Engineer: The target is an ArsR family transcriptional regulator from Micrococcaceae: MNGPTDAVREQLIFAALSDTTRRRMLKLLGENASSASRLSSPLGISRQAVAKHLLILVDAGLARRRRNGREIVFELVAHGLDTATTYIKSLEPVMGD

The starting binder is a nanobody: DVQLVESGGGLVQAGGSLRLSCAASGFTLGDYVMYWGRQAPGKGREWVSGIYELLNLTYYADSVKGRFTISRDNAKNTLYLQMNNLKPEDTALYYCARYDADSNYLDYWGQGTQVTVSS

Where does it sit?

Analyst: The structures are computed, so every effect on binding is a prediction, not a measurement. Numbering is sequential along each chain, and residues are the binder's unless marked as the target's. CDR2 lies against target helix residues V8, L12, A15, L55, I56 and D59. CDR3 reaches target N2, R9 and D59, while Y35 and R45 meet target M1.

Engineer: The first replacement is N104->R in CDR3, where the asparagine rests against target R9. Is it likely to hurt the interaction?

Analyst: Yes, severely, by prediction. No reliable pose emerges, perhaps because arginine repels target R9. The start remains the reference, our best design so far.

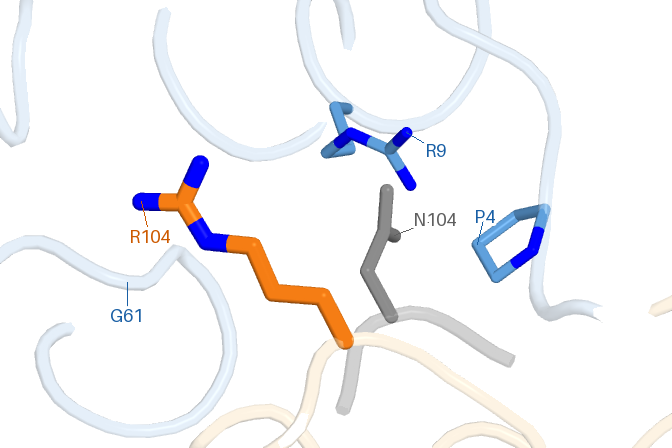
N104->R near target P4, R9 and G61, with the old side chain gray, the new orange and target residues blue. Each close-up shows one of several predicted models, with close polar atoms joined by dashes; the text follows the consensus of the predictions, so the two can differ.

Engineer: Y105 contacts target N2. Classify the effect of Y105->F on binding.

Analyst: Predicted binding is essentially unchanged, so the reference stays. Phenylalanine only grazes target N2, while L57 gains target Q11, possibly compensating.

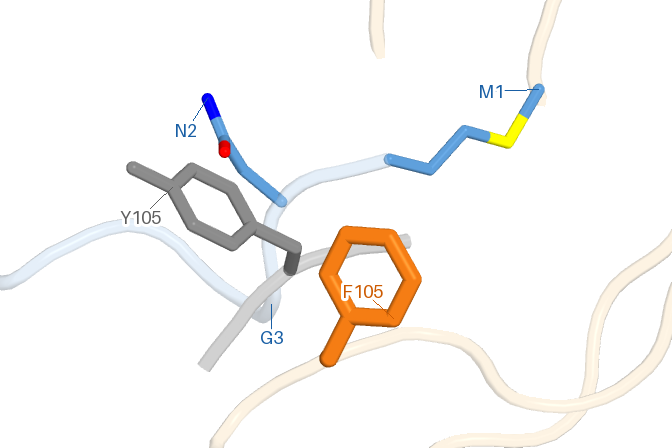
Y105->F beside target M1, N2 and G3.

Engineer: L106 in CDR3 just brushes target M1. Explain what L106->Y does.

Analyst: It enhances predicted binding and is kept. The tyrosine has no lasting contact, but the pose shifts: R45, W47 and Y99 gain target P4, A7 and V8 respectively, while N104 and Y105 lose their packing. The benefit seems indirect.

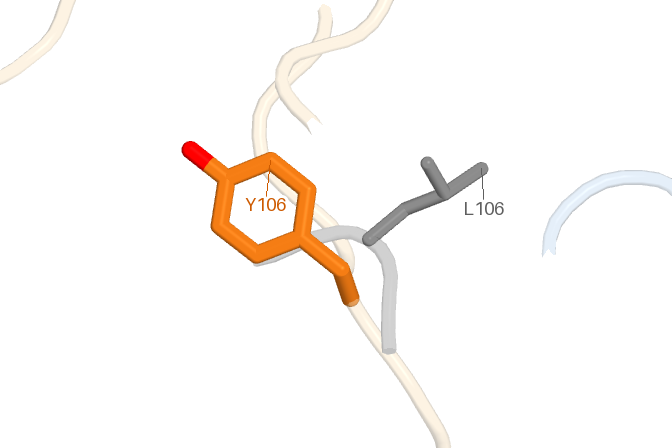
L106->Y, with the old binder laid onto the new pose.

Engineer: The next step combines V33->I in CDR1, Y59->F in CDR2 and Y106->I. V33 touches target L12, Y59 target Q11, and Y106 nothing consistently. Is the complex more or less stable?

Analyst: More stable, as modelled, and this becomes the reference. The pose shifts again. I33 keeps target L12, F59 spans target V8, Q11 and L12, and I106 skims target M1 and N2. R45 and W47 gain target M1, while Y35 loses target P4 and V8. Phenylalanine plausibly suits its largely nonpolar patch, but no single replacement can take the credit.

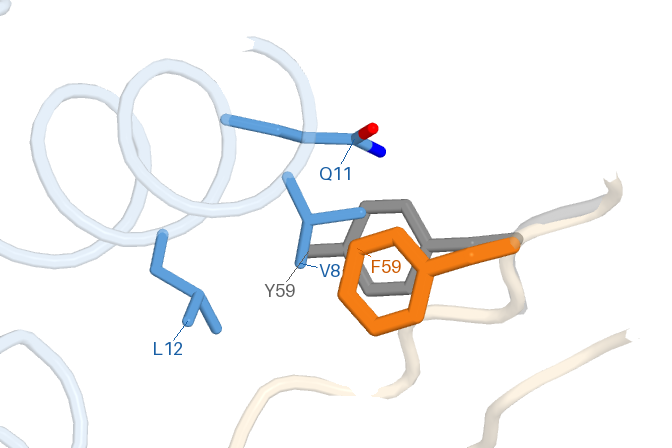
Y59->F near target V8, Q11 and L12, with the old binder laid onto the new pose.

Engineer: N104 now hydrogen-bonds to target R9 and, backbone to backbone, to target G3. Evaluate the effect of N104->W on affinity.

Analyst: Predicted affinity decreases, so the reference stands. Tryptophan lies against target R9 and G61 but makes neither hydrogen bond. Bulk seems a poor substitute for those polar links.

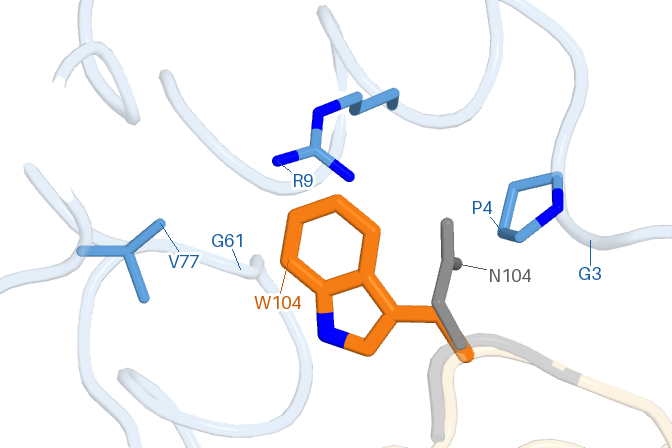
N104->W among target G3, P4, R9, G61 and V77.

Engineer: The binder's L55, in CDR2, touches target A15 and I56. Does the L55->I variant bind less or more avidly than the reference?

Analyst: Less avidly, by prediction, so leucine stays. Isoleucine keeps both contacts and adds target L12, but F59 loses target Q11 and L12. Branching nearer the backbone may disturb neighbouring packing.

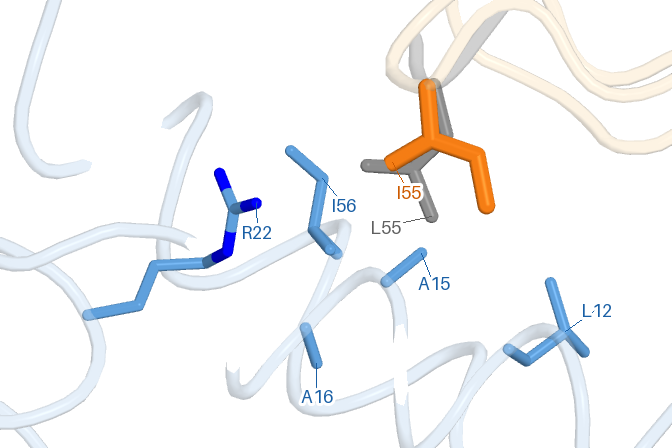
Binder L55->I near target L12, A15, A16, R22 and I56.

Engineer: F59 covers target V8, Q11 and L12. In CDR3, Y99 touches target G3 and P4 and hydrogen-bonds to target R9, while S103 has no regular partner. Would F59->Y, Y99->W and S103->I together hurt?

Analyst: Yes, the predicted loss is large, and none is kept. Y59 retains only target V8. W99 touches target G3, P4 and D59 without the hydrogen bond, and I103 stays unengaged. The losses at either 59 or 99 could be responsible.

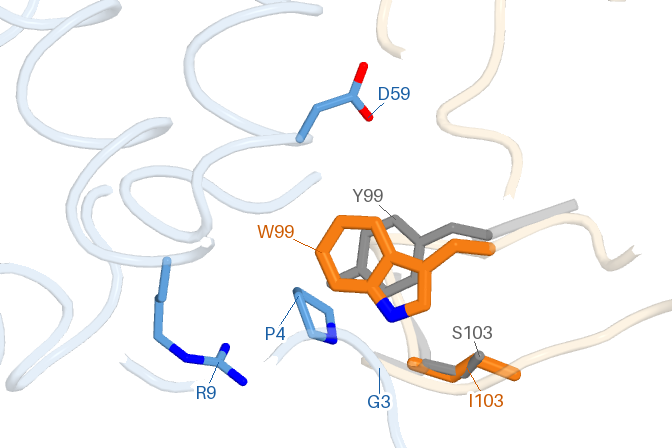
Y99->W and S103->I with target G3, P4, R9 and D59.

Engineer: L54 in CDR2 sits against target K52 and I56. How would you classify binding after L54->W?

Analyst: Increased, in the prediction, making this the reference. Tryptophan covers target K52, L55 and I56, and L57 gains target A15. The broad ring probably covers this helix face more fully.

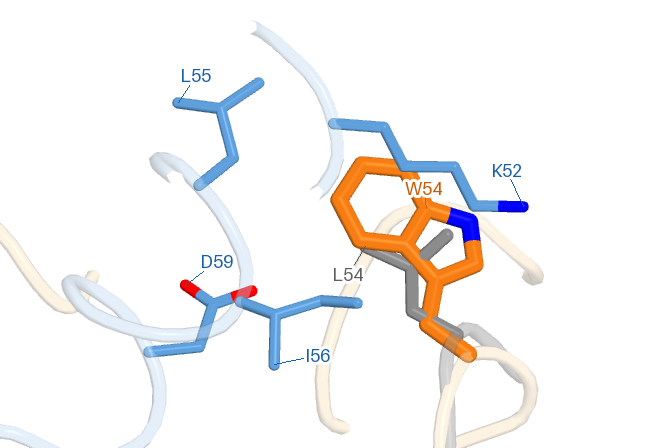
L54->W against target K52, L55, I56 and D59.

Engineer: Y52 in CDR2 contacts target L12 and D59, hydrogen-bonding to the latter. What does Y52->H do?

Analyst: It greatly impairs predicted binding and is dropped. Histidine keeps those contacts, but I33 loses target L12 and L57 loses target A15. The larger tyrosine may support the surrounding packing.

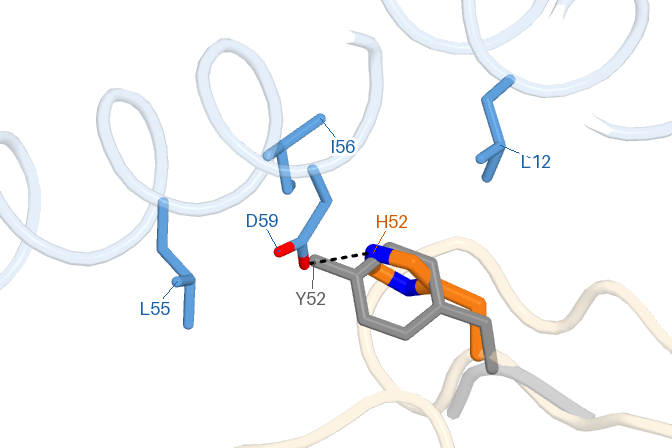
Y52->H near target L12, L55, I56 and D59.

Engineer: W54 covers target K52, L55 and I56. With W54->I, is the complex more or less stable?

Analyst: Far less stable, as computed, so tryptophan stays. Isoleucine loses target K52, and binder L55 and L57 lose target A15 and L12 respectively. Like leucine, it probably offers too little surface.

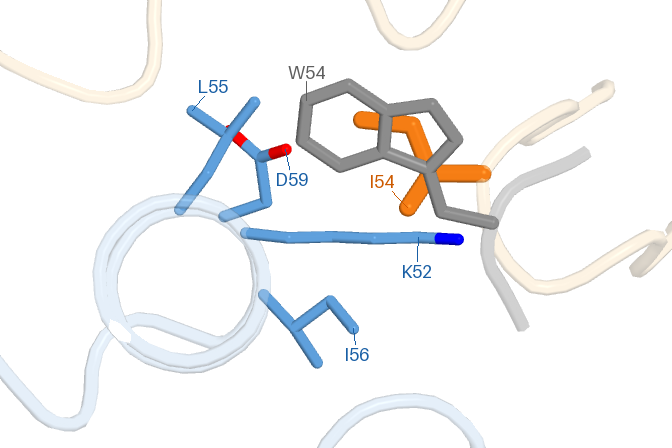
W54->I beside target K52, L55, I56 and D59.

Engineer: D31 in CDR1 grazes target D59, Y52 holds target L12 and D59, and D107 in CDR3 has no persistent contact. Evaluate D31->L, Y52->H and D107->G together.

Analyst: Expected affinity falls sharply, and the reference holds. H52 keeps its partners and L31 and G107 have none, but I33 and L57 lose their packing. Judging by its effect alone, Y52->H could account for this.

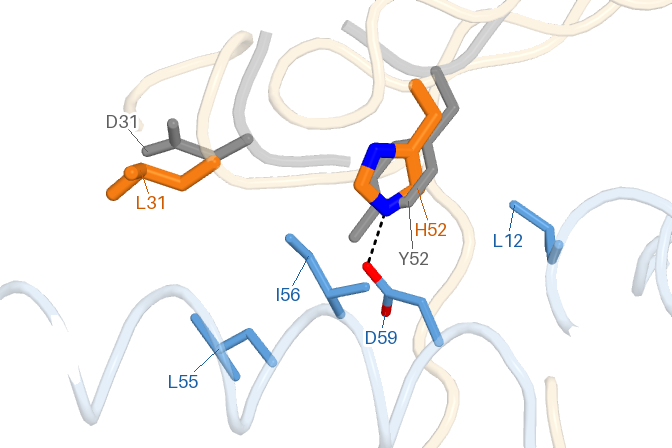
Y52->H and D31->L with target L12, L55, I56 and D59.

Engineer: Take D31->L alone, where the aspartate only grazes target D59. Is binding less or more avid?

Analyst: Less avid, as modelled, so aspartate stays. Leucine grazes the same residue, and R45 loses target M1. The local contacts don't explain the decline.

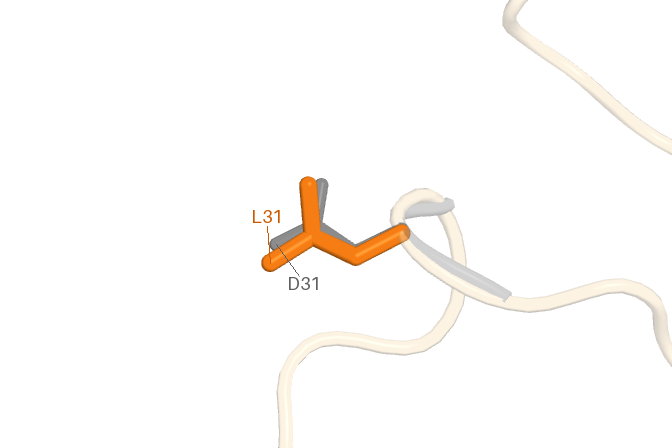
D31->L, with no target residue close enough to draw.

Engineer: N104 hydrogen-bonds to target G3 and R9. Is N104->D likely to hurt?

Analyst: No, the predicted interaction stays about the same, and the reference is unchanged. Aspartate keeps the backbone bond and forms a salt bridge with target R9, apparently an even trade for the neutral hydrogen bond.

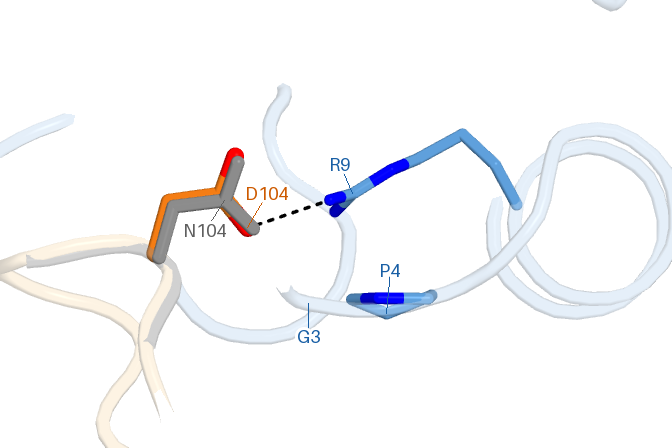
N104->D beside target G3, P4 and R9.

Engineer: F59 lies across target V8, Q11 and L12. Classify binding after F59->H.

Analyst: Greatly decreased, by prediction, so phenylalanine stays. There is no dependable pose to inspect, but a smaller, more polar ring probably suits this patch poorly.

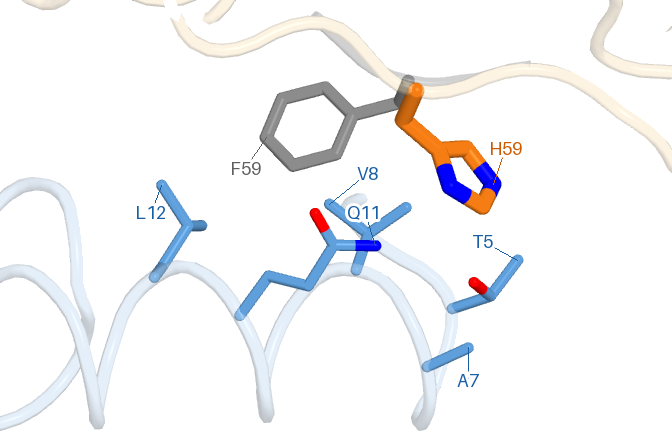
F59->H laid onto the earlier pose, near target T5, A7, V8, Q11 and L12.

Engineer: Y99 rests on target G3 and P4. Explain what Y99->D does.

Analyst: It strongly impairs modelled binding and is discarded. Aspartate gives up that packing and sits near target D59, where the like charges probably repel.

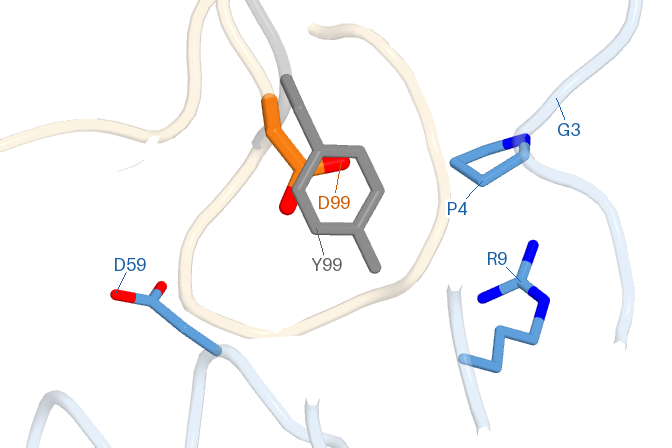
Y99->D near target G3, P4, R9 and D59.

Engineer: Y52 meets target L12 and D59, its neighbour E53 has no steady partner, and N104 bonds to target G3 and R9. Do Y52->H, E53->S and N104->D make the complex more or less stable?

Analyst: Much less stable, in the prediction, so none carries forward. H52 and S53 both hydrogen-bond to target D59, and D104 pairs with target R9 but loses the backbone bond. Binder L55 and L57 shed nonpolar contacts, which the new polar links seemingly cannot replace.

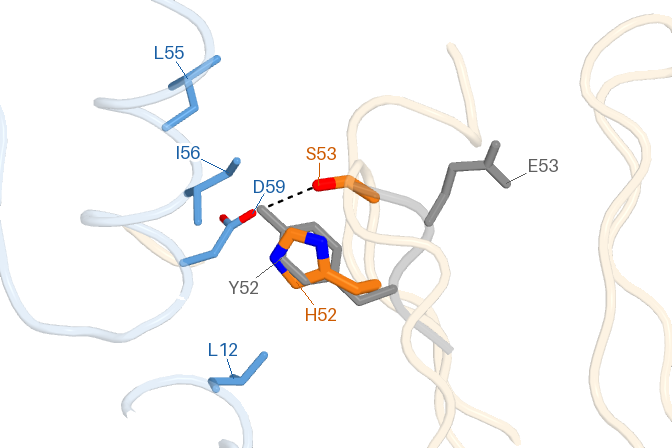
Y52->H and E53->S with target L12, L55, I56 and D59.

Engineer: Evaluate Y52->A, replacing the ring that meets target L12 and D59.

Analyst: Predicted affinity drops steeply, and tyrosine stays. No trustworthy pose emerges, probably because alanine supplies neither the ring's packing nor its hydrogen bond.

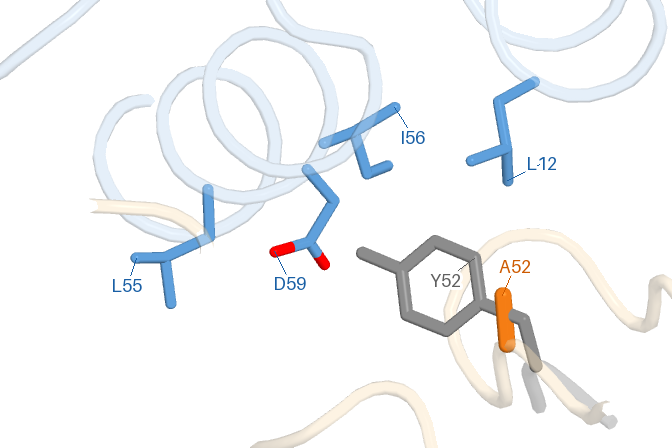
Y52->A near target L12, L55, I56 and D59.

Engineer: Y99 lies on target G3 and P4. Does the Y99->K variant bind less or more avidly?

Analyst: Far less avidly, as computed, so the reference stays. Lysine forms a salt bridge with target D59, but the ring's packing goes, A101 loses target V58 and D59, and N104 loses its backbone bond. With either charge faring badly, tyrosine's fit appears to matter more than charge.

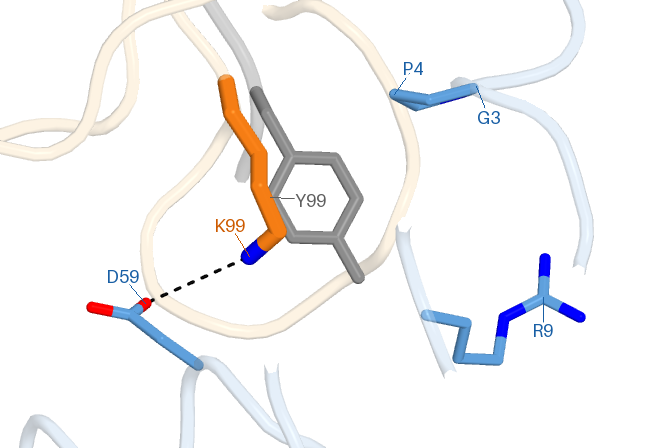
Y99->K near target G3, P4, R9 and D59.

Engineer: Which design is best overall?

Analyst: The one carrying V33->I, L54->W, Y59->F and L106->I, predicted to bind far better than the start: DVQLVESGGGLVQAGGSLRLSCAASGFTLGDYIMYWGRQAPGKGREWVSGIYEWLNLTFYADSVKGRFTISRDNAKNTLYLQMNNLKPEDTALYYCARYDADSNYIDYWGQGTQVTVSS

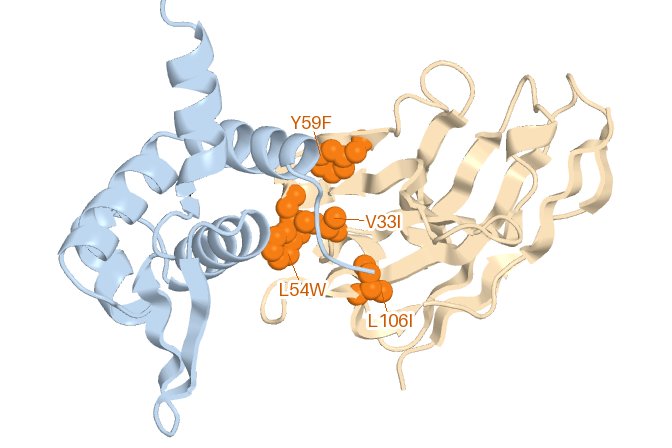
The final complex, with the target pale blue, the binder pale orange and side chains differing from the start as orange spheres.

Engineer: What does this target want from a binder?

Analyst: The predictions favor a largely nonpolar CDR2 against the target's helices. That means broad W54 on target K52, L55 and I56, F59 on target V8, Q11 and L12, and Y52 touching target L12 while hydrogen-bonding to target D59. Binder I33, L55 and L57 complete the packing around target L12 and A15.

In CDR3, they favor tyrosine at 99 against target G3 and P4, and asparagine or aspartate at 104 facing target R9. The modelled interface also includes a salt bridge from D102 to target R65.

They disfavor smaller side chains at 52 or 54, histidine at 59, isoleucine at 55, leucine at 31, either charge at 99, and arginine or tryptophan at 104. New polar contacts are not predicted to pay here when they come at the cost of packing.